# A minibinder at the surface of a DUF2118 protein

The starting design is an 83-residue minibinder that lays its strands against a DUF2118 domain-containing protein from Thermoprotei, or possibly one domain of it.

Target sequence: MAQNMSSEYPFILIEEECERKNVDEHCFCLNLSQGYVSRGCEYCERCFVEHPYEKAYEKTYDLEHEIVIKDHMIFPSRSLEGFLVNKGVKIKYLILEGLGIDVIITEGSFVKKQDKIAYIYTGKREIRTIRSLLEGFVLYITELYGEFPYKTLIIFLEDINSLRKIMIK

Starting binder: GSLKLDEYKVTLIDKEGKTKTMKANVEIRFPRPLGLRSLPIATVVVTDEKGKEYVEMYDLRKVNLKEVVQIDEKEKTITIKEN

Predicted structure:
């Protein structure tokens, strides 16, 4: 019974070697031909493991080269629908900075140019509305730890044909 | 989550106590639930009849939202104090 594996959304599964993870309770097995993942990796060919969401970008995205570096799945909401993204897929990103950040968009949504992305408090009684410069799928949003002013990372994918819908069972 | 208040009588109060009243649509945006590690920011967006937006952001660690945003659903009025 794998529905809503976390009470907290969004969450991410990152591909790992099955030999290491074949008995791990947090390991999920991909059935690509049928389009789902399920808990349990015994006798599994492609294994995915849940990682702490806020740190996952370190393992999945190369921001300098704007590319996905590891196969992973993002599950944006309780719908049990997620999205598989393969290594090598091109991404775009945005880092927001401010004394207060309210991100309007969510993972799993689509933005058009000039859509509102966020409100940012800059600290001089100024609030900025940030609008998208691109059209694309919102893949991943997280706050970056350890610094003030606060920073938020947003990953976009412009080519929606690079996404594969995956259900979690 | 958010709360949307359409066609409300909105009173904006600046830091000096000066008021501005208008008919507007209001959206109050609440921070995401625990476990998403979002900053505890509430945002209030007022859009007047001409489409002009007035935006306030409140750090809920420092501000009691009920004291700075006061809603009367029966009268369809809202008072918003500048942060």
């Amino acid at each position: 019974m794998a529905q809503n594996m976390s009470s907290e959304y969004p969450f991410i599964l990152i591909e790992e070697e099955c030999e290491r993870k074949n008995v791990d309770e947090h390991c999920f097995c991909l059935n690509l031909s049928q389009g789902y993942v399920s808990r349990g990796c015994e006798y599994c060919e492609r294994c995915f493991v849940e990682h702490p969401y806020e740190k996952a970008y370190e393992k999945t995205y190369d921001l300098e080269h704007e590319i996905v570096i590891k196969d992973h799945m993002i599950f944006p909401s309780r719908s049990l629908e997620g999205f598989l993204v393969n290594k090598g897929v091109k991404i775009k990103y945005l880092i927001l900075e401010g004394l207060g950040i309210d991100v309007i968009i969510t993972e799993g949504s689509f933005v058009k140019k000039q859509d509102k992305i966020a409100y940012i408090y800059t600290g001089k009684r100024e609030i900025r509305t940030i609008r998208s410069l691109l059209e694309g799928f919102v893949l991943y949003i997280t706050e970056l730890y350890g610094e003030f002013p606060y920073k938020t990372l947003i990953i976009f994918l412009e080519d929606i044909n690079s996404l594969r819908k995956i259900m979690i069972k | 989550g958010s709360l949307k208040l359409d066609e409300y009588k909105v009173t904006l109060i600046d830091k000096e106590g000066k008021t501005k009243t208008m008919k507007a649509n209001v959206e109050i945006r609440f921070p995401r639930p625990l476990g998403l590690r979002s900053l505890p920011i509430a945002t209030v967006v007022v859009t007047d009849e001409k489409g002009k937006e007035y935006v306030e952001m409140y750090d809920l660690r420092k501000v009691n939202l009920k004291e700075v945003v006061q809603i009367d659903e029966k009268e369809k009025t809202i008072t918003i104090k500048e942060n």

The binder's Val45, Val55 and Met57 cover a largely hydrophobic patch around the target's Tyr119, Tyr121 and Ile127. Its Arg29, Arg32 and Glu53 form salt bridges with the target's Asp102, Glu107 and Lys116, respectively, and a loop reaches the target's Glu54 and Tyr150.

All structures and outcomes here are computed, and none has been confirmed by experiment. Each trial modifies the best design so far, the incumbent, and is compared with it.

## Charged contacts and the third strand

What do Arg32Gly and Glu53Gln do together? They are predicted to weaken binding greatly. Both remove a binder charge, one paired with the target's Glu107 from a loop, the other with its Lys116 from the fourth strand. Losing those salt bridges is a plausible cause, but the modelled complex is too uncertain to show new contacts. The starting design remains the incumbent.

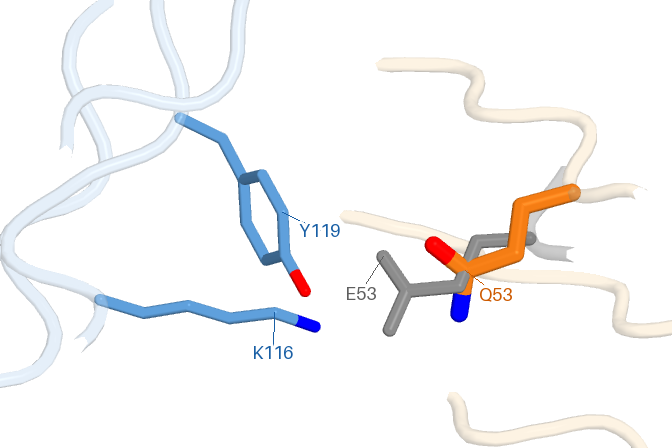
Glu53Gln beside the target's Lys116 and Tyr119, with the old side chain gray, the new one orange and target residues blue. Only one of the repeated predictions is pictured each time, with dashes for its possible hydrogen bonds; only those that persist from model to model count as bonds in the text.

How does Ile41Phe, in the third strand, fare? Predicted binding is essentially unchanged. Isoleucine rests on the target's Gly100, and the larger ring also reaches its Leu99 and Tyr121. There appears to be room here, but no reward for filling it, and Ile41 stays.

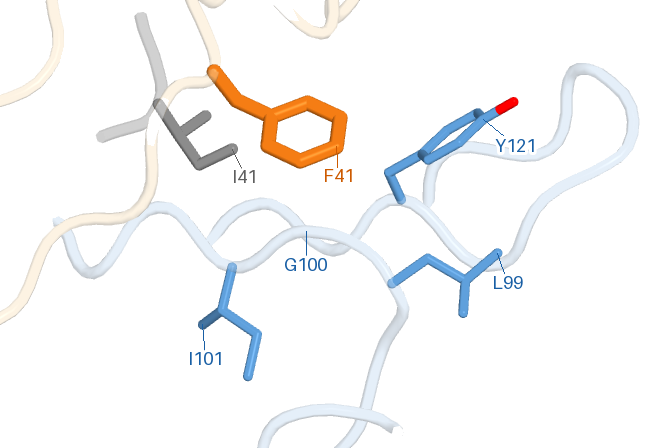
Ile41Phe with the target's Leu99, Gly100, Ile101 and Tyr121.

What about Glu82Lys, near the C-terminus? It makes no appreciable difference to predicted binding. A salt bridge with the target's Arg125 gives way to a glancing contact, while the binder's Leu36 picks up the target's Glu54. Since even charge reversal is tolerated, this bridge probably contributes little. The incumbent stands.

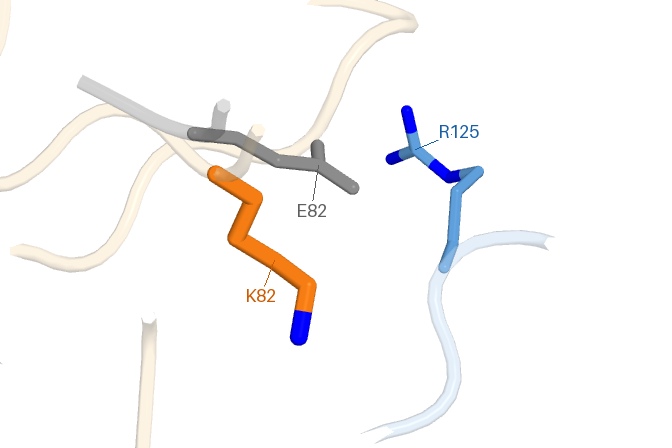
Glu82Lys and the target's Arg125.

## The loop before the third strand

What follows from Gly35Tyr with Arg37Leu? Binding is predicted to stay about level. Tyrosine meets the target's Ile141, where glycine had no steady partner. Position 37 leaves the target's Glu54, lying against its Tyr145 and making a backbone hydrogen bond to its Glu143. The binder's Met57, meanwhile, loses the target's Ile101. The pair is not kept.

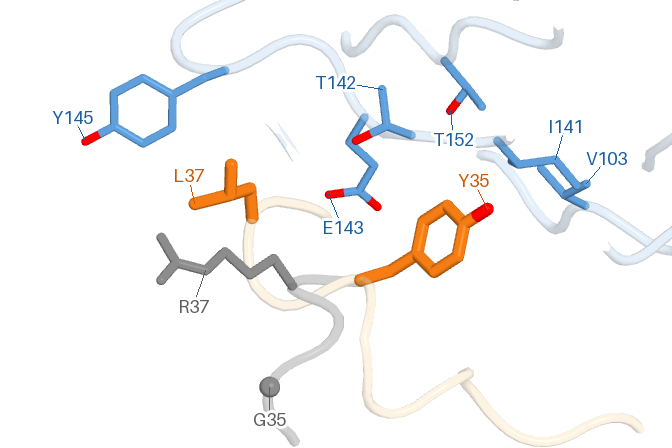
Arg37Leu and Gly35Tyr near the target's Ile141, Glu143 and Tyr145, with the old binder laid onto the new pose.

And Arg37Lys alone? Again, predicted binding hardly moves. Lysine keeps the charge but trades packing on the target's Glu54 for light brushes with its Tyr9, Pro10, Tyr53 and Glu143. The arginine's contact seems dispensable, though the incumbent is unchanged.

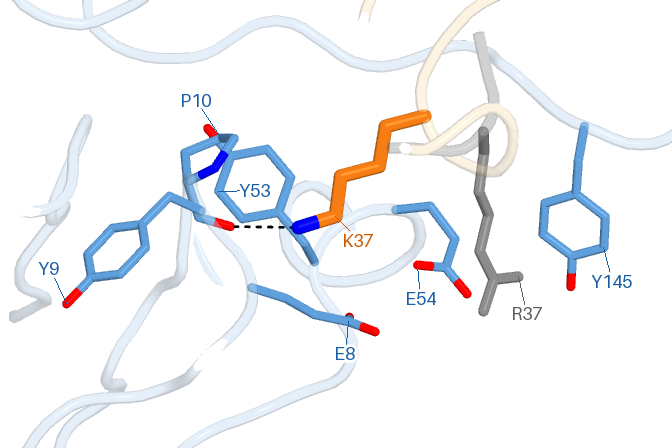
Arg37Lys among the target's Tyr9, Pro10, Tyr53 and Glu54.

What happens with Leu34Tyr, Leu39Ile and Glu53Trp? The combination is predicted to impair binding severely. In the incumbent, Leu34 grazes the target's Glu8, Leu39 sits on its Tyr150, and Glu53 pairs with its Lys116. Tryptophan cannot make that salt bridge, but with no reliable placement of the binder, the cause is unresolved. All three are dropped.

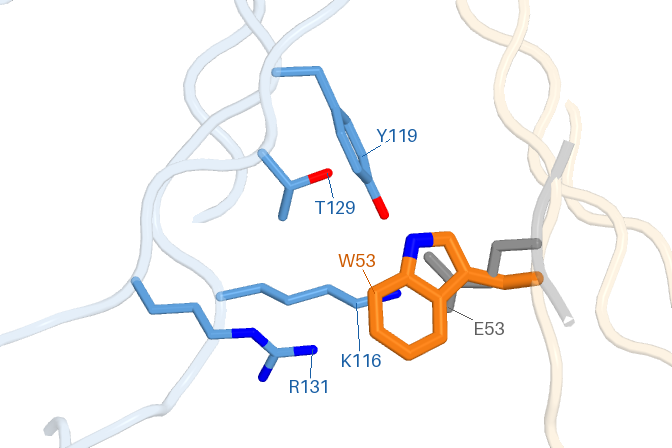
Glu53Trp with the target's Lys116, Tyr119, Thr129 and Arg131.

## The fourth strand and the loop

What is the effect of Leu36Arg, Glu56Gln and Met57Phe? They are predicted to diminish binding. Position 36, previously without a steady contact, now hydrogen-bonds to the backbone of the target's Pro10 and lies against Pro10 and Tyr53. Position 56 still only skims the target's Ile127. Phe57 keeps most of methionine's partners, exchanging the target's Asp102 for Gly100. A rigid ring may fit less well than a flexible chain, though the trial does not isolate this. The incumbent stays.

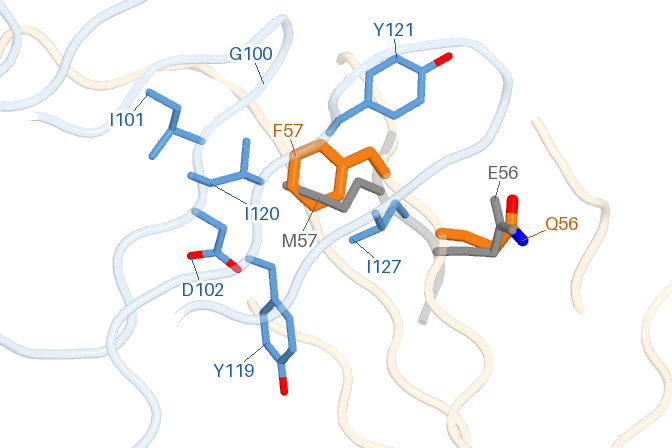
Met57Phe and Glu56Gln by the target's Gly100, Tyr119, Tyr121 and Ile127.

How do Leu39Asn, Val55Phe and Glu82Tyr fare? Binding is predicted to weaken sharply, and no trustworthy pose emerges. Asparagine puts a polar group where leucine met the target's Tyr150, phenylalanine may crowd the target's Tyr119 and Ile127 where valine fitted, and tyrosine cannot form the salt bridge to its Arg125. Blame cannot be divided, and none is retained.

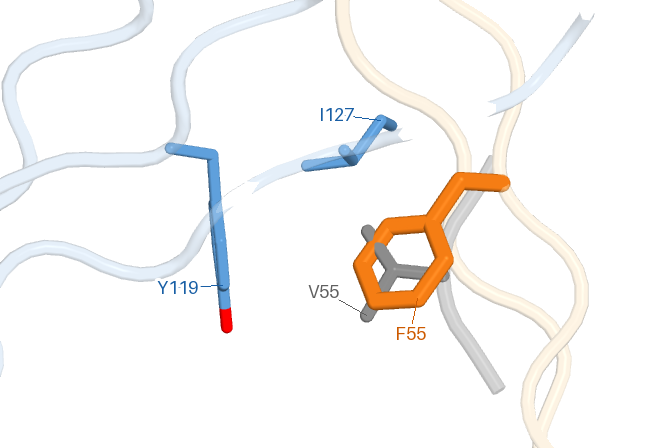
Val55Phe with the target's Tyr119 and Ile127.

What does Leu39Pro do by itself? It is predicted to strengthen binding. Proline keeps leucine's contact with the target's Tyr150, and the binder's neighbouring Ser38 now touches that ring too and gains a backbone hydrogen bond to the target's Glu143. Proline restricts the backbone, so it may hold the loop in a suitable shape. This design becomes the incumbent.

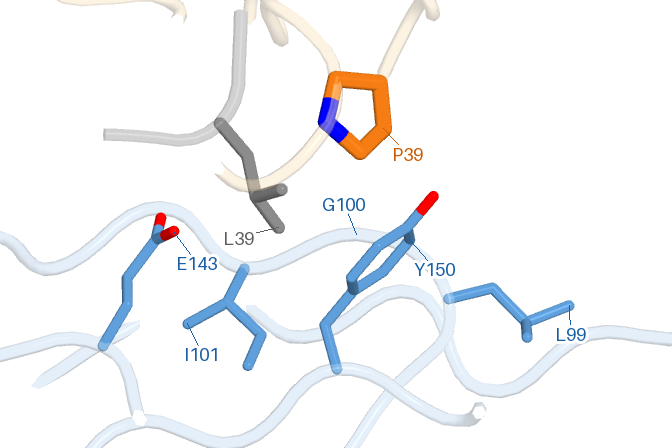
Leu39Pro near the target's Glu143 and Tyr150.

What comes of Arg37Pro, Glu53Ala and Glu82Asp? Together they are predicted to impair binding. Arg37, which in the new incumbent forms a salt bridge with the target's Glu143, becomes a proline resting on its Tyr145. Ala53 loses the bridge to the target's Lys116. Asp82 forms one with its Arg125, which Glu82 was now only brushing, but that apparently does not compensate. The set is discarded.

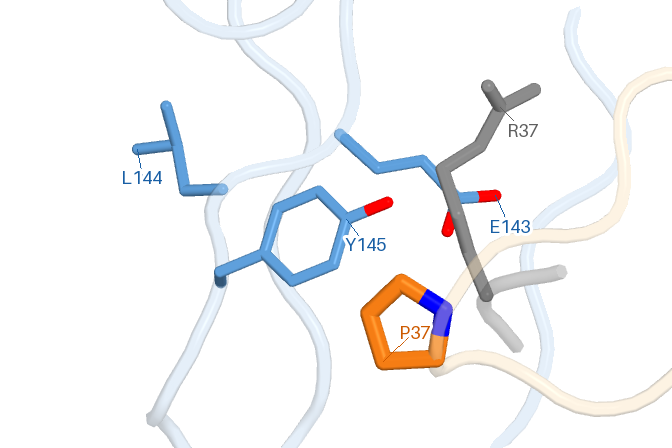
Arg37Pro beside the target's Glu143, Leu144 and Tyr145.

What about Gly35Pro, Leu36Lys and Val55Ile? These are predicted to boost binding. Position 35 still has no steady partner, and Lys36 only just reaches the target's Glu143. Ile55 covers the target's Tyr119 and Ile127 as valine did, and the binder's Arg29 now also leans on Tyr119. A stiffer loop or slightly fuller hydrophobic packing could be responsible, but the contacts do not say which. All three enter the incumbent.

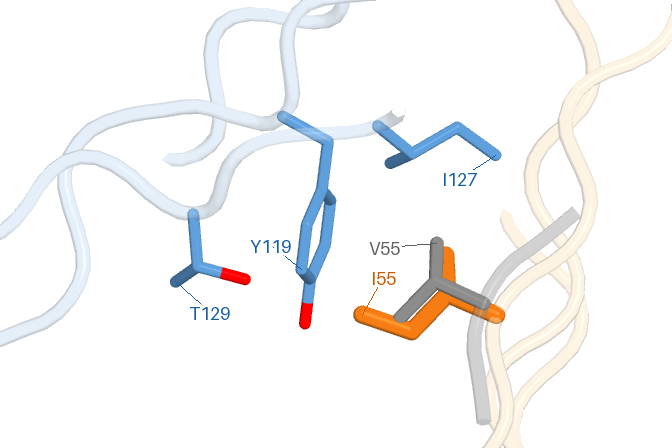
Val55Ile with the target's Tyr119, Ile127 and Thr129.

## The hydrophobic patch and its surroundings

What happens with Glu53Asp, Met57Trp and Glu82Gln? They are predicted to diminish binding substantially. Asp53 preserves the salt bridge to the target's Lys116. Trp57 holds the target's Tyr121 and Ile127 but loses its Tyr119 and Ile120, suggesting that the bulky ring fits poorly. Gln82 gives up the bridge this incumbent makes to the target's Arg125, while the binder's Arg32 regains its bridge to the target's Glu107. Nothing is carried forward.

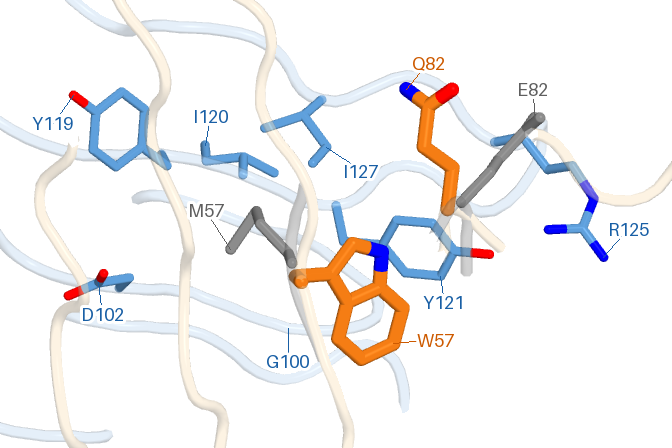
Met57Trp and Glu82Gln with the target's Tyr119, Ile120, Tyr121, Arg125 and Ile127.

How do Leu34Ile, Lys36Tyr and Glu56Leu compare? They are predicted to weaken binding. Ile34 loses a faint contact with the target's Glu8, Tyr36 presses on its Glu143 where lysine merely grazed it, and position 56 remains marginal to its Ile127. The binder's Lys15 also comes near the target's Arg125. That repulsion and the lost positive charge near Glu143 are possible causes. The incumbent holds.

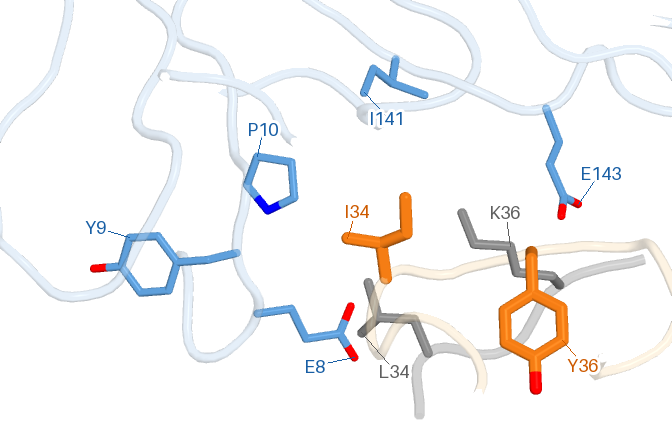
Lys36Tyr and Leu34Ile near the target's Glu8, Pro10 and Glu143.

What results from Pro39Gly, Met57Phe and Asn83Pro? The trio is predicted to impair binding heavily. Glycine abandons the target's Tyr150, only brushes its Glu143 and probably loosens the loop. Phe57 adds the target's Gly100 and Ile101 to methionine's contacts, but the binder's Ile41 loses Gly100, perhaps displaced by the ring. Position 83 has no steady contact either way. These are set aside.

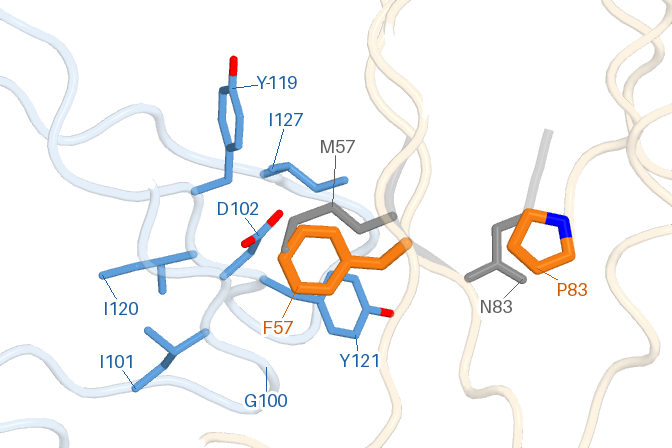
Met57Phe and Asn83Pro, with the target's Gly100, Ile101, Tyr119, Tyr121 and Ile127.

What do Leu34Phe and Arg37Ile do? They are predicted to improve binding. Where leucine grazed the target's Glu8, phenylalanine lies against its Glu8, Tyr53 and Glu54. Position 37 moves from the target's Glu143 and Tyr145 to its hydrophobic Val103. The binder's Pro35 now settles on the target's Pro10 and Tyr53, and Arg32 pairs with the target's Glu107 again. The loop seems to seat more fully, though neither substitution can be credited alone. Both are kept.

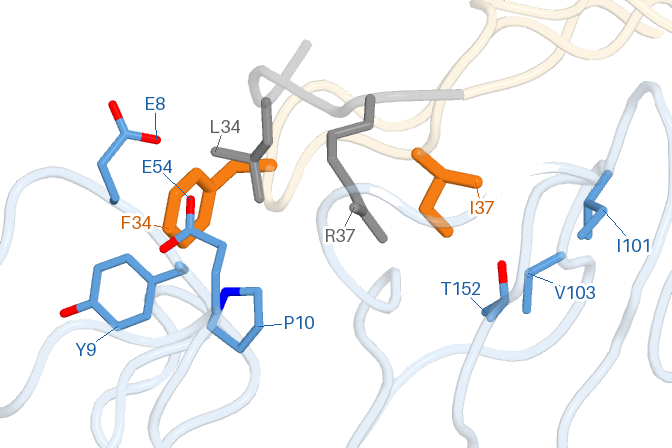
Arg37Ile and Leu34Phe near the target's Glu8, Glu54 and Val103, with the old binder laid onto the new pose.

## The whole interface

The best design overall carries Leu34Phe, Gly35Pro, Leu36Lys, Arg37Ile, Leu39Pro and Val55Ile. It is predicted to bind far more strongly than the starting design, with a confidently modelled interface.

Final binder: GSLKLDEYKVTLIDKEGKTKTMKANVEIRFPRPFPKISPPIATVVVTDEKGKEYIEMYDLRKVNLKEVVQIDEKEKTITIKEN

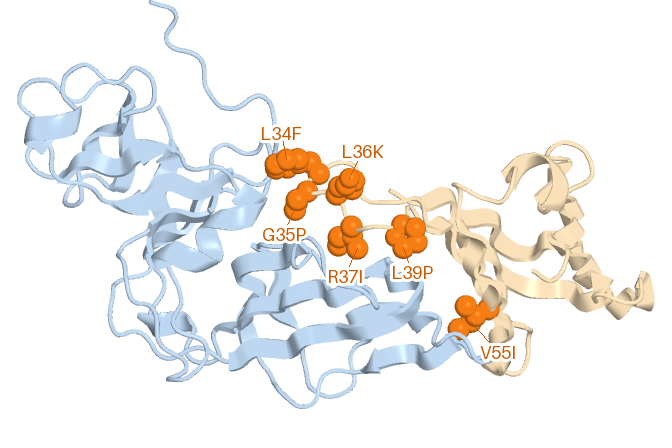
The final complex, with the target pale blue, the binder pale orange and side chains that differ from the start as orange spheres.

What does this target want from a binder? The predictions favor moderate-sized aliphatic side chains over its Tyr119 and Ile127: the binder's Ile55 and Met57, supported by Val45. In the loop, they favor Pro39 on the target's Tyr150, with Ser38 hydrogen-bonding to its Glu143. They also favor the combination of aromatic Phe34 and Pro35 against the target's Tyr53 and Glu54, and hydrophobic Ile37 on its Val103.

The best design keeps the binder's Arg29 and Thr43 on the target's Asp102, Arg32 on its Glu107, and Glu53 on its Lys116. Aromatic rings at binder positions 55 and 57, loss of the acid at 53, and glycine or asparagine at 39 look best avoided, although each was tried only alongside other substitutions. Enlarging Ile41 to phenylalanine brings no predicted gain, and the salt bridge from position 82 appears optional.